# Fitting a nanobody to a strand edge and a helix

An exposed β-strand and a neighbouring helix ask different things of a binder. The strand offers backbone hydrogen bonds that depend on alignment, while the helix presents a mix of greasy, polar and charged side chains. That is the problem posed by this site on an anti-anti-sigma factor from Actinomycetospora, and the binder is a 122-residue nanobody.

All structures and outcomes here come from computation, and none has been measured.

Target sequence: MDVHPRAVRIRMYGDLDAGAAPRLHRVLTDTIAQVVEGPRTSVVRMTIDLEAVDLLAAAGMTVLLRARGVAESHGLDWVVCVNPRGRRALTMAGLDGALLLRR

Starting nanobody: QVQLVESGGGSVQPGESLRLSCQASGRASDKQLPAWYRQAPGKQRELVARIIDEIVFIYGDSAWGRFTISRDNTRNTVYLQMTSLNVEDTAVYYCNGDRKRGEGSKGKPDYWGRGTQVTVSS

A model of the two together, with the target as the first chain:
């Protein structure tokens, strides 16, 4: 029996660098707030789909880490999907464990 | 006033594709966050997809991996490309224009089209 009947996926394109980080922060912050405050449309999982993103820079990783902390503090499942290049970037930064496994 | 007109619905068999279009007309359409919603009989309306900006998109879980929202600003048209359709996708699909978040947008109404029927049956 599936215990996660509602989910949203945030799909991003292009590069997640210092220029995109403020927008990503705003979108993630707003989405988490809407999920927490919407009882009839309760979402229990947020999937951050970065498979179309080829450049994942440090500023983007920082935003993702902060957003994960906020989502988890509200009991939301957090899932990040990256392509092989994104996985390598996270590994080089030492953040693959922190960001890639759902729990 | 902004008017949204959906088109492209129809009857198809499972596994087929459809492309829905939403034509916007009116004066303030460039300030809306375009979205597609759907409503099956007896169910609540649900988000299918929304464009946040040029590189950030939100998809409902039911649309994941199969549906793509896009926009052509020169035609004031928003599209929903649907692939691998199944019976559970049968619904009326609505185009929506939610206002951008920010000061001064609170309390302003969203814009909705009349909907276009998609029926998947075999």
């Amino acid at each position: 029996m599936d215990v996660h009947p509602r989910a949203v996926r945030i799909r991003m394109y292009g590069d997640l660098d210092a220029g995109a980080a403020p927008r990503l922060h705003r979108v993630l912050t707003d989405t988490i707030a809407q999920v927490v405050e919407g009882p009839r449309t309760s979402v229990v999982r947020m999937t951050i789909d970065l498979e179309a993103v080829d450049l994942l820079a440090a500023a983007g990783m920082t935003v993702l880490l902060r957003a994960r902390g906020v989502a988890e503090s509200h009991g939301l499942d957090w899932v990040v999907c990256v392509n092989p290049r994104g996985r390598r970037a996270l590994t080089m930064a030492g953040l693959d464990g922190a960001l890639l496994l759902r729990r | 006033q902004v008017q949204l007109v959906e088109s492209g619905g129809g009857s198809v068999q499972p596994g087929e594709s459809l492309r829905l279009s939403c034509q916007a007309s009116g004066r303030a359409s460039d300030k809306q966050l375009p979205a597609w919603y759907r409503q099956a009989p007896g169910k609540q309306r649900e988000l299918v997809a929304r464009i946040i900006d040029e590189i950030v998109f939100i998809y409902g879980d039911s649309a994941w991996g199969r549906f793509t929202i896009s926009r052509d600003n020169t035609r004031n048209t928003v599209y929903l490309q649907m692939t691998s359709l199944n019976v559970e996708d049968t619904a009326v699909y609505y185009c929506n224009g939610d206002r951008k978040r920010g000061e001064g947008s609170k309390g302003k109404p969203d814009y909705w089209g009349r909907g276009t029927q998609v029926t998947v049956s075999s």

Residues are numbered sequentially along each chain, not by an antibody scheme. In the starting model, the nanobody's CDR2 runs along the target's strand, with Ile55, Phe57 and Tyr59 making backbone hydrogen bonds to target Tyr13, Arg11 and Arg9. Framework Asp61 continues the pattern at target Ala7. Each round mutates the best design so far and is compared with it.

## Round 1: p.Asp53Asn + p.Arg101Pro

What happens when CDR2 loses a negative charge and CDR3 a positive one?

Prediction: The variant comes out behind and is dropped. Binder Asp53 forms a salt bridge with Arg23 on the target helix, whereas Arg101 only grazes target Asp30 and Gln34. The variant cannot be placed reliably. Neutral asparagine cannot supply the charge pairing, a plausible cost, though proline may also contribute.

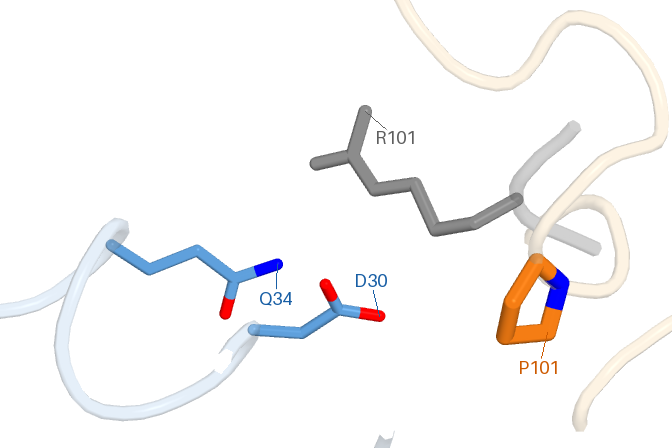
p.Arg101Pro near target Asp30 and Gln34, overlaid on the earlier pose, with the old side chain gray, the new one orange and target residues blue. These views use one predicted model apiece and draw its polar contacts as dashes; the text goes by what most predictions agree on, which may be fewer bonds.

## Round 2: p.Ile55Leu + p.Ile58Pro

How does CDR2 take to a leucine and a proline?

Prediction: This pair lands far behind, with no dependable pose. Besides its backbone bond, binder Ile55 rests against target Tyr13 and Arg23, while Ile58 skims Val8, Arg9, Ile10 and Thr31. Proline restricts the backbone and could distort the paired strand, but its effect is not separated from leucine's.

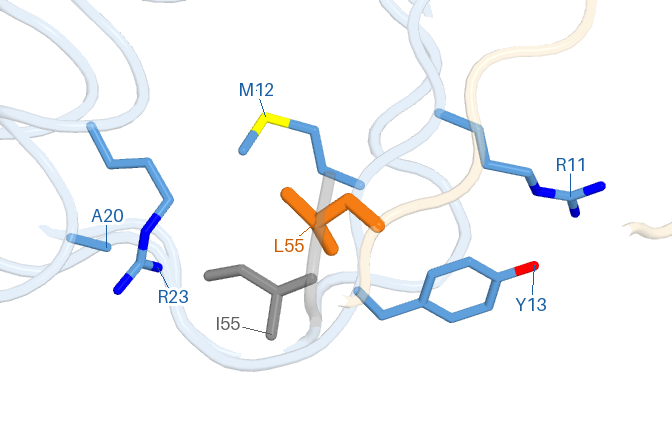
p.Ile55Leu overlaid on the earlier pose, near target Met12, Tyr13 and Arg23.

## Round 3: p.Ile58Val

Does one methyl group matter at this CDR2 position?

Prediction: The two designs come out about level, and Ile58 stays. The pose shifts, and valine still brushes target Arg9, Ile10 and Thr31, though no longer Val8. Both residues are β-branched and suit strands, which may explain the tolerance.

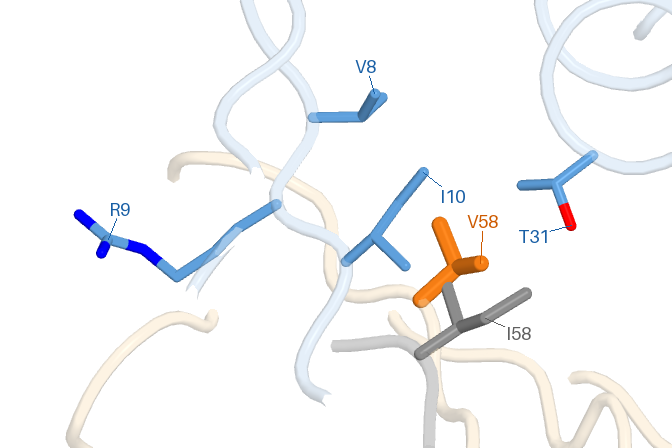
p.Ile58Val beside target Val8, Arg9, Ile10 and Thr31.

## Round 4: p.Asp53Thr

Can a hydroxyl stand in for a carboxylate?

Prediction: Threonine comes out behind. Binder Asp53 both touches target Arg23 and pairs with its charge, and without it the model finds no convincing arrangement. This lone mutation shows that the aspartate matters to the prediction, probably through its salt bridge.

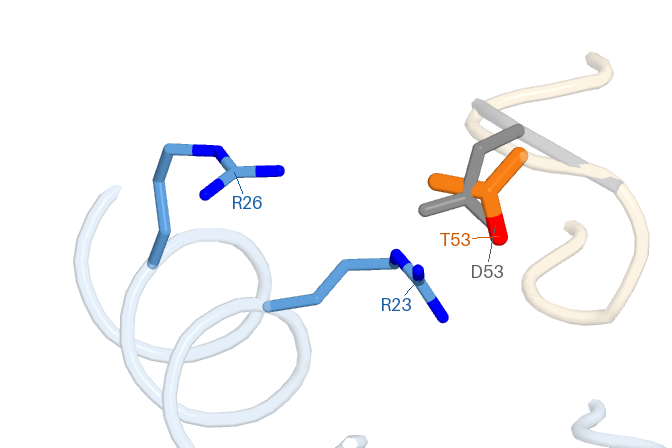
p.Asp53Thr overlaid on the earlier pose, near target Arg23 and Arg26.

## Round 5: p.Asp53Gln + p.Arg101His

What about a longer amide in CDR2, with histidine in CDR3?

Prediction: The combination falls behind, and its placement is uncertain. Histidine replaces a marginal contact with target Asp30 and Gln34, and its own effect is unknown. Glutamine, like asparagine and threonine, offers target Arg23 no negative charge, which fits all three results.

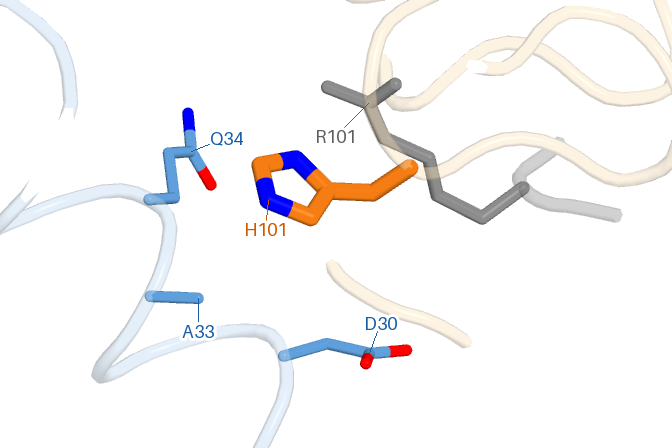
p.Arg101His near target Asp30, Ala33 and Gln34.

## Round 6: p.Phe57Tyr + p.Ile58Arg

How do two more polar side chains fare in the middle of CDR2?

Prediction: They come out behind, without a trustworthy pose. Binder Phe57 lies against target Tyr13, and tyrosine keeps that aromatic ring. Arginine is the more drastic change, bringing a long, charged chain near target Val8, Ile10 and Arg9. It is the likelier cause, although this round cannot establish that.

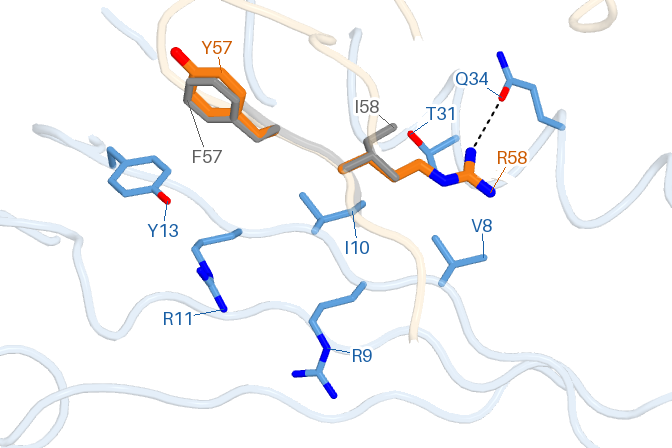
p.Phe57Tyr + p.Ile58Arg, with target Arg9, Ile10, Arg11 and Tyr13 among the residues drawn.

## Round 7: p.Tyr59Leu

Does the side chain matter where the contact runs through the backbone?

Prediction: Leucine finishes behind tyrosine. Binder Tyr59 hydrogen-bonds to the main chain of target Arg9, which leucine could in principle do too. Yet the variant has no well-defined pose, so that bond alone does not explain the preference.

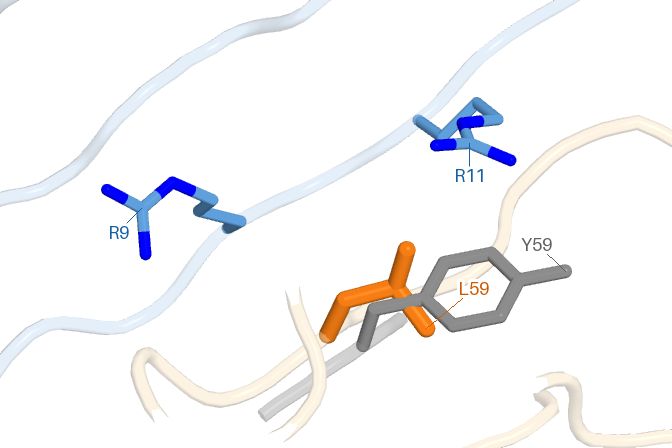
p.Tyr59Leu beside target Arg9 and Arg11.

## Round 8: p.Tyr59Asn

Would a small polar residue suit the same spot?

Prediction: Asparagine also comes out behind, and the pairing with target Arg9 can no longer be modelled with confidence. With both a greasy and a polar substitute trailing, tyrosine's ring may be helping to hold this stretch of CDR2 in shape.

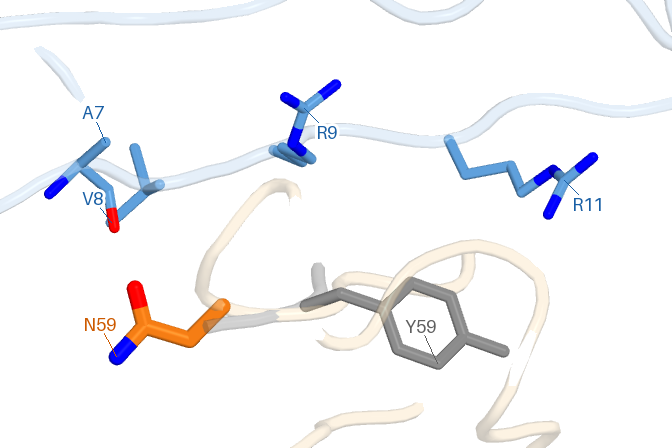
p.Tyr59Asn overlaid on the earlier pose, near target Val8, Arg9 and Arg11.

## Round 9: p.Ile52Val + p.Arg101Tyr

What follows from trimming a CDR2 side chain and giving CDR3 a tyrosine?

Prediction: The pair comes out ahead and becomes the best design so far. Binder Val52 touches target Val27 as lightly as isoleucine does. Where Arg101 only grazes the helix, Tyr101 settles against target Asp30 and Gln34 and hydrogen-bonds to Gln34. A flat ring with a polar tip plausibly suits that surface, but neither mutation is tested alone.

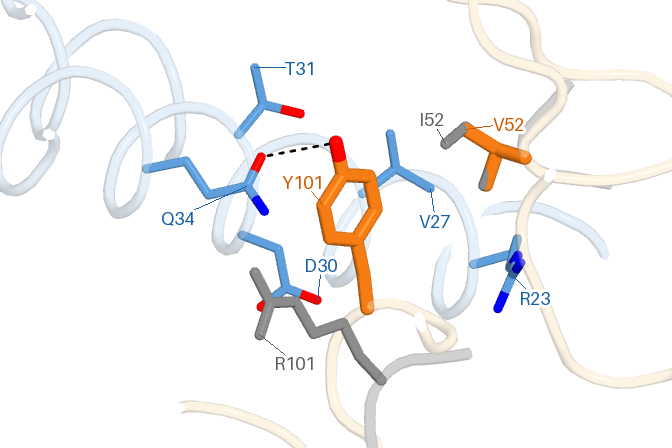
p.Ile52Val + p.Arg101Tyr facing target Val27, Asp30, Thr31 and Gln34.

## Round 10: p.Tyr59Ser + p.Tyr101His

Can smaller polar residues replace two tyrosines?

Prediction: This variant drops far behind and cannot be positioned reliably. The residues replaced bond to target Arg9 on the strand and Gln34 on the helix, so both parts of the site may suffer. Serine fits the earlier losses at binder position 59, while histidine's share is unresolved.

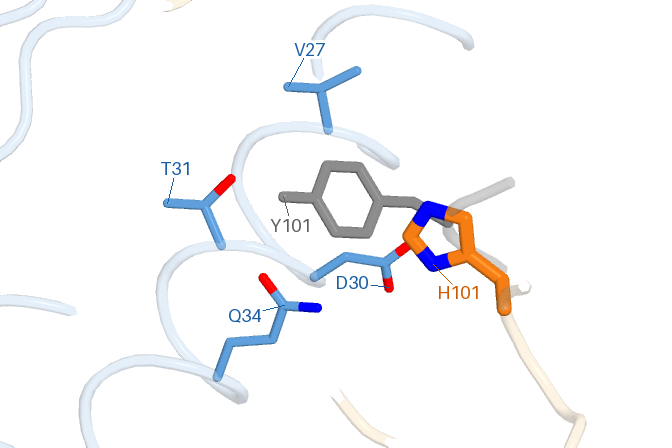
p.Tyr101His overlaid on the earlier pose, near target Val27, Asp30 and Gln34.

## Round 11: p.Phe57Ile

Is a branched hydrophobe equivalent to an aromatic ring here?

Prediction: Isoleucine comes out behind. It keeps the backbone bond to target Arg11 and the contact with Tyr13, but the pose shifts. Binder Val56 loses target Met12, and Tyr101 loses its hydrogen bond to Gln34. The ring may therefore help set the angle of the whole nanobody.

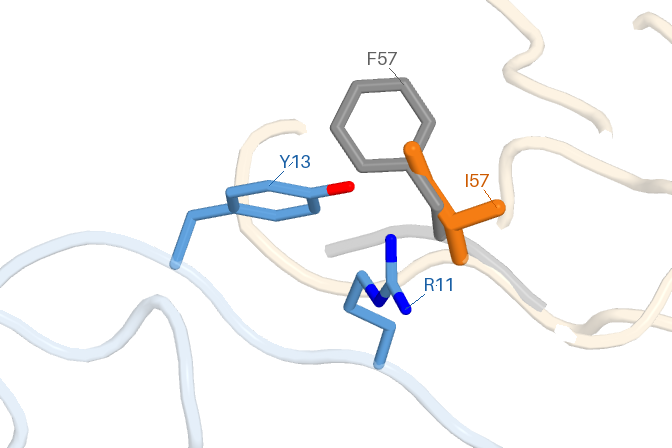
p.Phe57Ile beside target Arg11 and Tyr13.

## Round 12: p.Ile55Tyr

What does the opposite kind of swap do two residues away?

Prediction: Tyrosine moves ahead and is carried forward. Binder Tyr55 keeps isoleucine's backbone bond and side-chain contact with target Tyr13, and now reaches Arg23 too. Aromatic rings often lie favorably against arginine, which could explain the gain. There are losses as well: binder Asp53 sits less snugly on Arg23, and Tyr101 gives up its close contact with Asp30 and its bond to Gln34.

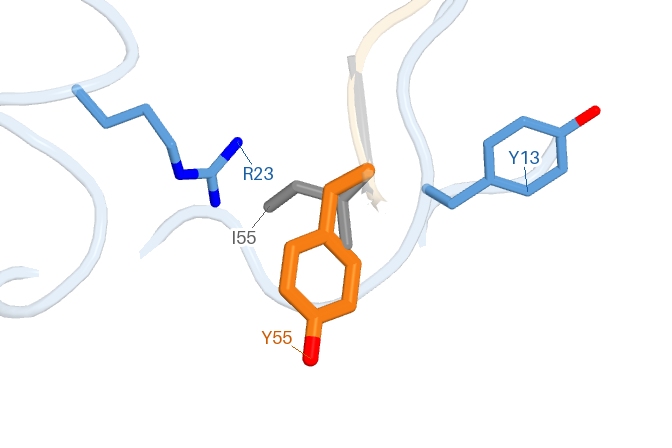
p.Ile55Tyr with target Tyr13 and Arg23.

## Round 13: p.Arg50His + p.Tyr59His

How does CDR2 respond to a histidine at each end?

Prediction: The design comes out far behind. Binder Arg50 brushes target Gln34, but His50 makes no lasting contact. His59 leans on target Val8 in place of Tyr59's bond to Arg9.

The strand pairing also slips. The backbone bond to target Arg11 passes from binder Phe57 to Val56, and Tyr55 loses its bond to Tyr13. Tyr55 now meets Met12 and Phe57 meets Ile10, but these contacts apparently do not make up for the altered alignment.

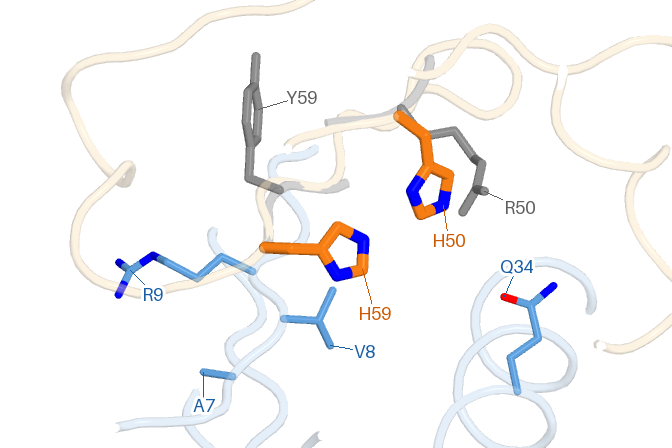
p.Arg50His + p.Tyr59His near target Ala7, Val8, Arg9 and Gln34.

## Round 14: p.Tyr59Asn

Does asparagine fare differently now that Val52, Tyr55 and Tyr101 are in place?

Prediction: It finishes far behind. As in round 8, a design paired with target Arg9 gives way to one with no credible pose. The gains elsewhere do not make binder Tyr59 dispensable.

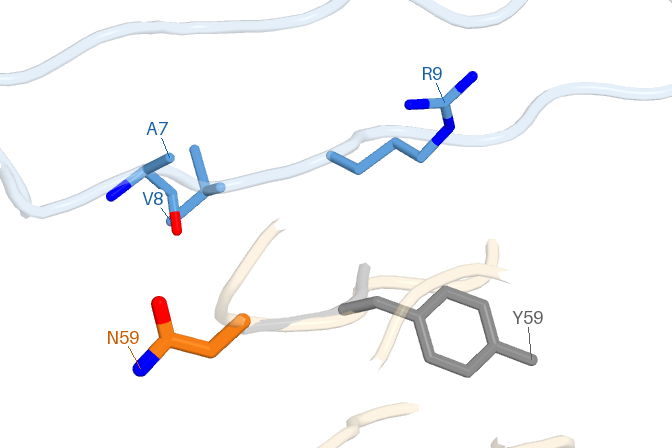
p.Tyr59Asn overlaid on the earlier pose, near target Ala7, Val8 and Arg9.

## Round 15: p.Val56Ile + p.Phe57Tyr

What do an extra methyl and an extra hydroxyl do to CDR2?

Prediction: Together they come out ahead, and both are kept. Binder Val56 contacts target Met12 and Val27, whereas Ile56 nestles against Arg23, Leu24 and Val27, plausibly filling the greasy helix face better. Tyr57 preserves phenylalanine's contacts with target Arg11 and Tyr13. The credit cannot be divided, but seeing Tyr57 tolerated adds to the suspicion of Arg58 in round 6.

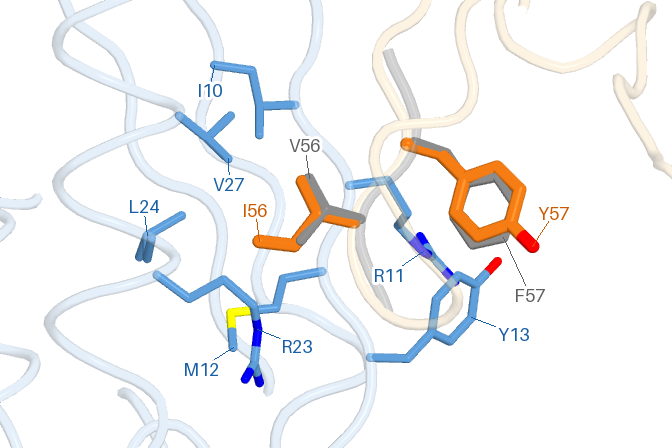
p.Val56Ile + p.Phe57Tyr among target Arg11, Met12, Tyr13, Arg23, Leu24 and Val27.

## Round 16: p.Tyr55Trp

Does a larger ring change the picture?

Prediction: Tryptophan comes out roughly even, so Tyr55 remains. In the best design so far, binder Tyr55's only firm contact is its backbone bond to target Tyr13. Trp55 keeps that bond and adds side-chain contact with Tyr13, while binder Tyr101 gains contact with Val27. The extra contact brings no clear predicted benefit.

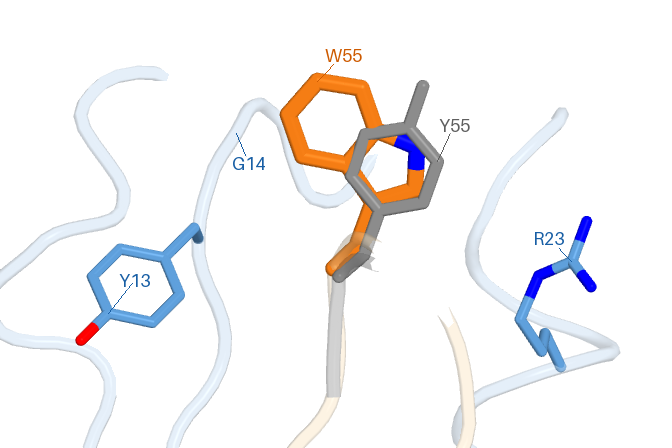
p.Tyr55Trp near target Tyr13, Gly14 and Arg23.

## Round 17: p.Tyr55Phe + p.Ile56Asp

What if one residue sheds its hydroxyl and its neighbour gains a charge?

Prediction: The pair ends up far behind, with no reliable placement. Phenylalanine could still make binder Tyr55's backbone bond to target Tyr13. Aspartate, however, replaces a hydrophobe set against target Leu24 and Val27. Burying a charge there is the probable cost, even with Arg23 nearby, although the mutations are not separated.

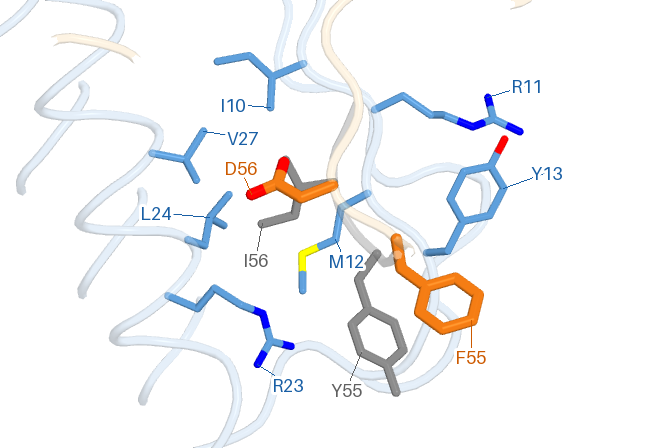
p.Tyr55Phe + p.Ile56Asp overlaid on the earlier pose, near target Tyr13, Arg23, Leu24 and Val27.

## The best design overall

The round 15 design carries p.Ile52Val + p.Ile55Tyr + p.Val56Ile + p.Phe57Tyr + p.Arg101Tyr. It comes out far ahead of the starting nanobody in the prediction, and its modelled interface is moderately confident.

Final sequence: QVQLVESGGGSVQPGESLRLSCQASGRASDKQLPAWYRQAPGKQRELVARIVDEYIYIYGDSAWGRFTISRDNTRNTVYLQMTSLNVEDTAVYYCNGDRKYGEGSKGKPDYWGRGTQVTVSS

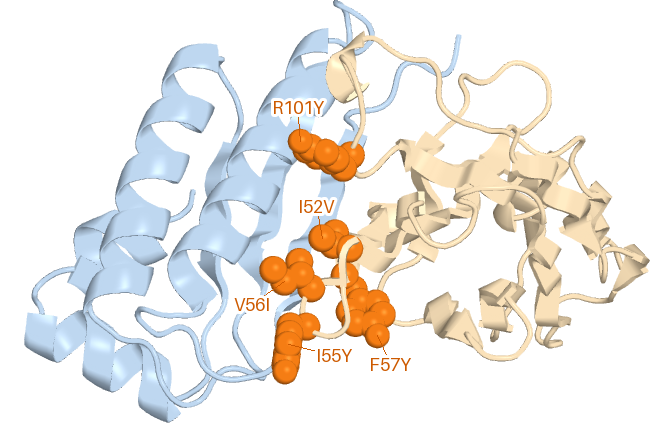
The final complex, with the target pale blue, the binder pale orange and side chains that differ from the start as orange spheres.

## What this target wants

The predictions favor a binder that pairs with the target's strand in a particular alignment: Tyr55 with target Tyr13, Tyr57 with Arg11, Tyr59 with Arg9 and Asp61 with Ala7. Framework Trp64 lies against target Arg9, Arg11 and Asp49, though neither it nor Asp61 is varied.

Side chains matter along this backbone ladder. The models prefer tyrosine or tryptophan at binder position 55, an aromatic ring at 57 and tyrosine at 59. Isoleucine and valine serve about equally at 58.

On the helix, the predictions favor Asp53 opposite target Arg23, with hydrophobic Val52 against Val27 and Ile56 against Leu24 and Val27. Tyr101 arrives in an improving pair, but its early contacts do not persist in the final model, so its role is less certain.

The changes to avoid are neutralizing Asp53, replacing Tyr59 and swapping the ring at 57 for isoleucine. Proline or arginine at 58 and aspartate at 56 also look unfavorable, though each appears only alongside another mutation.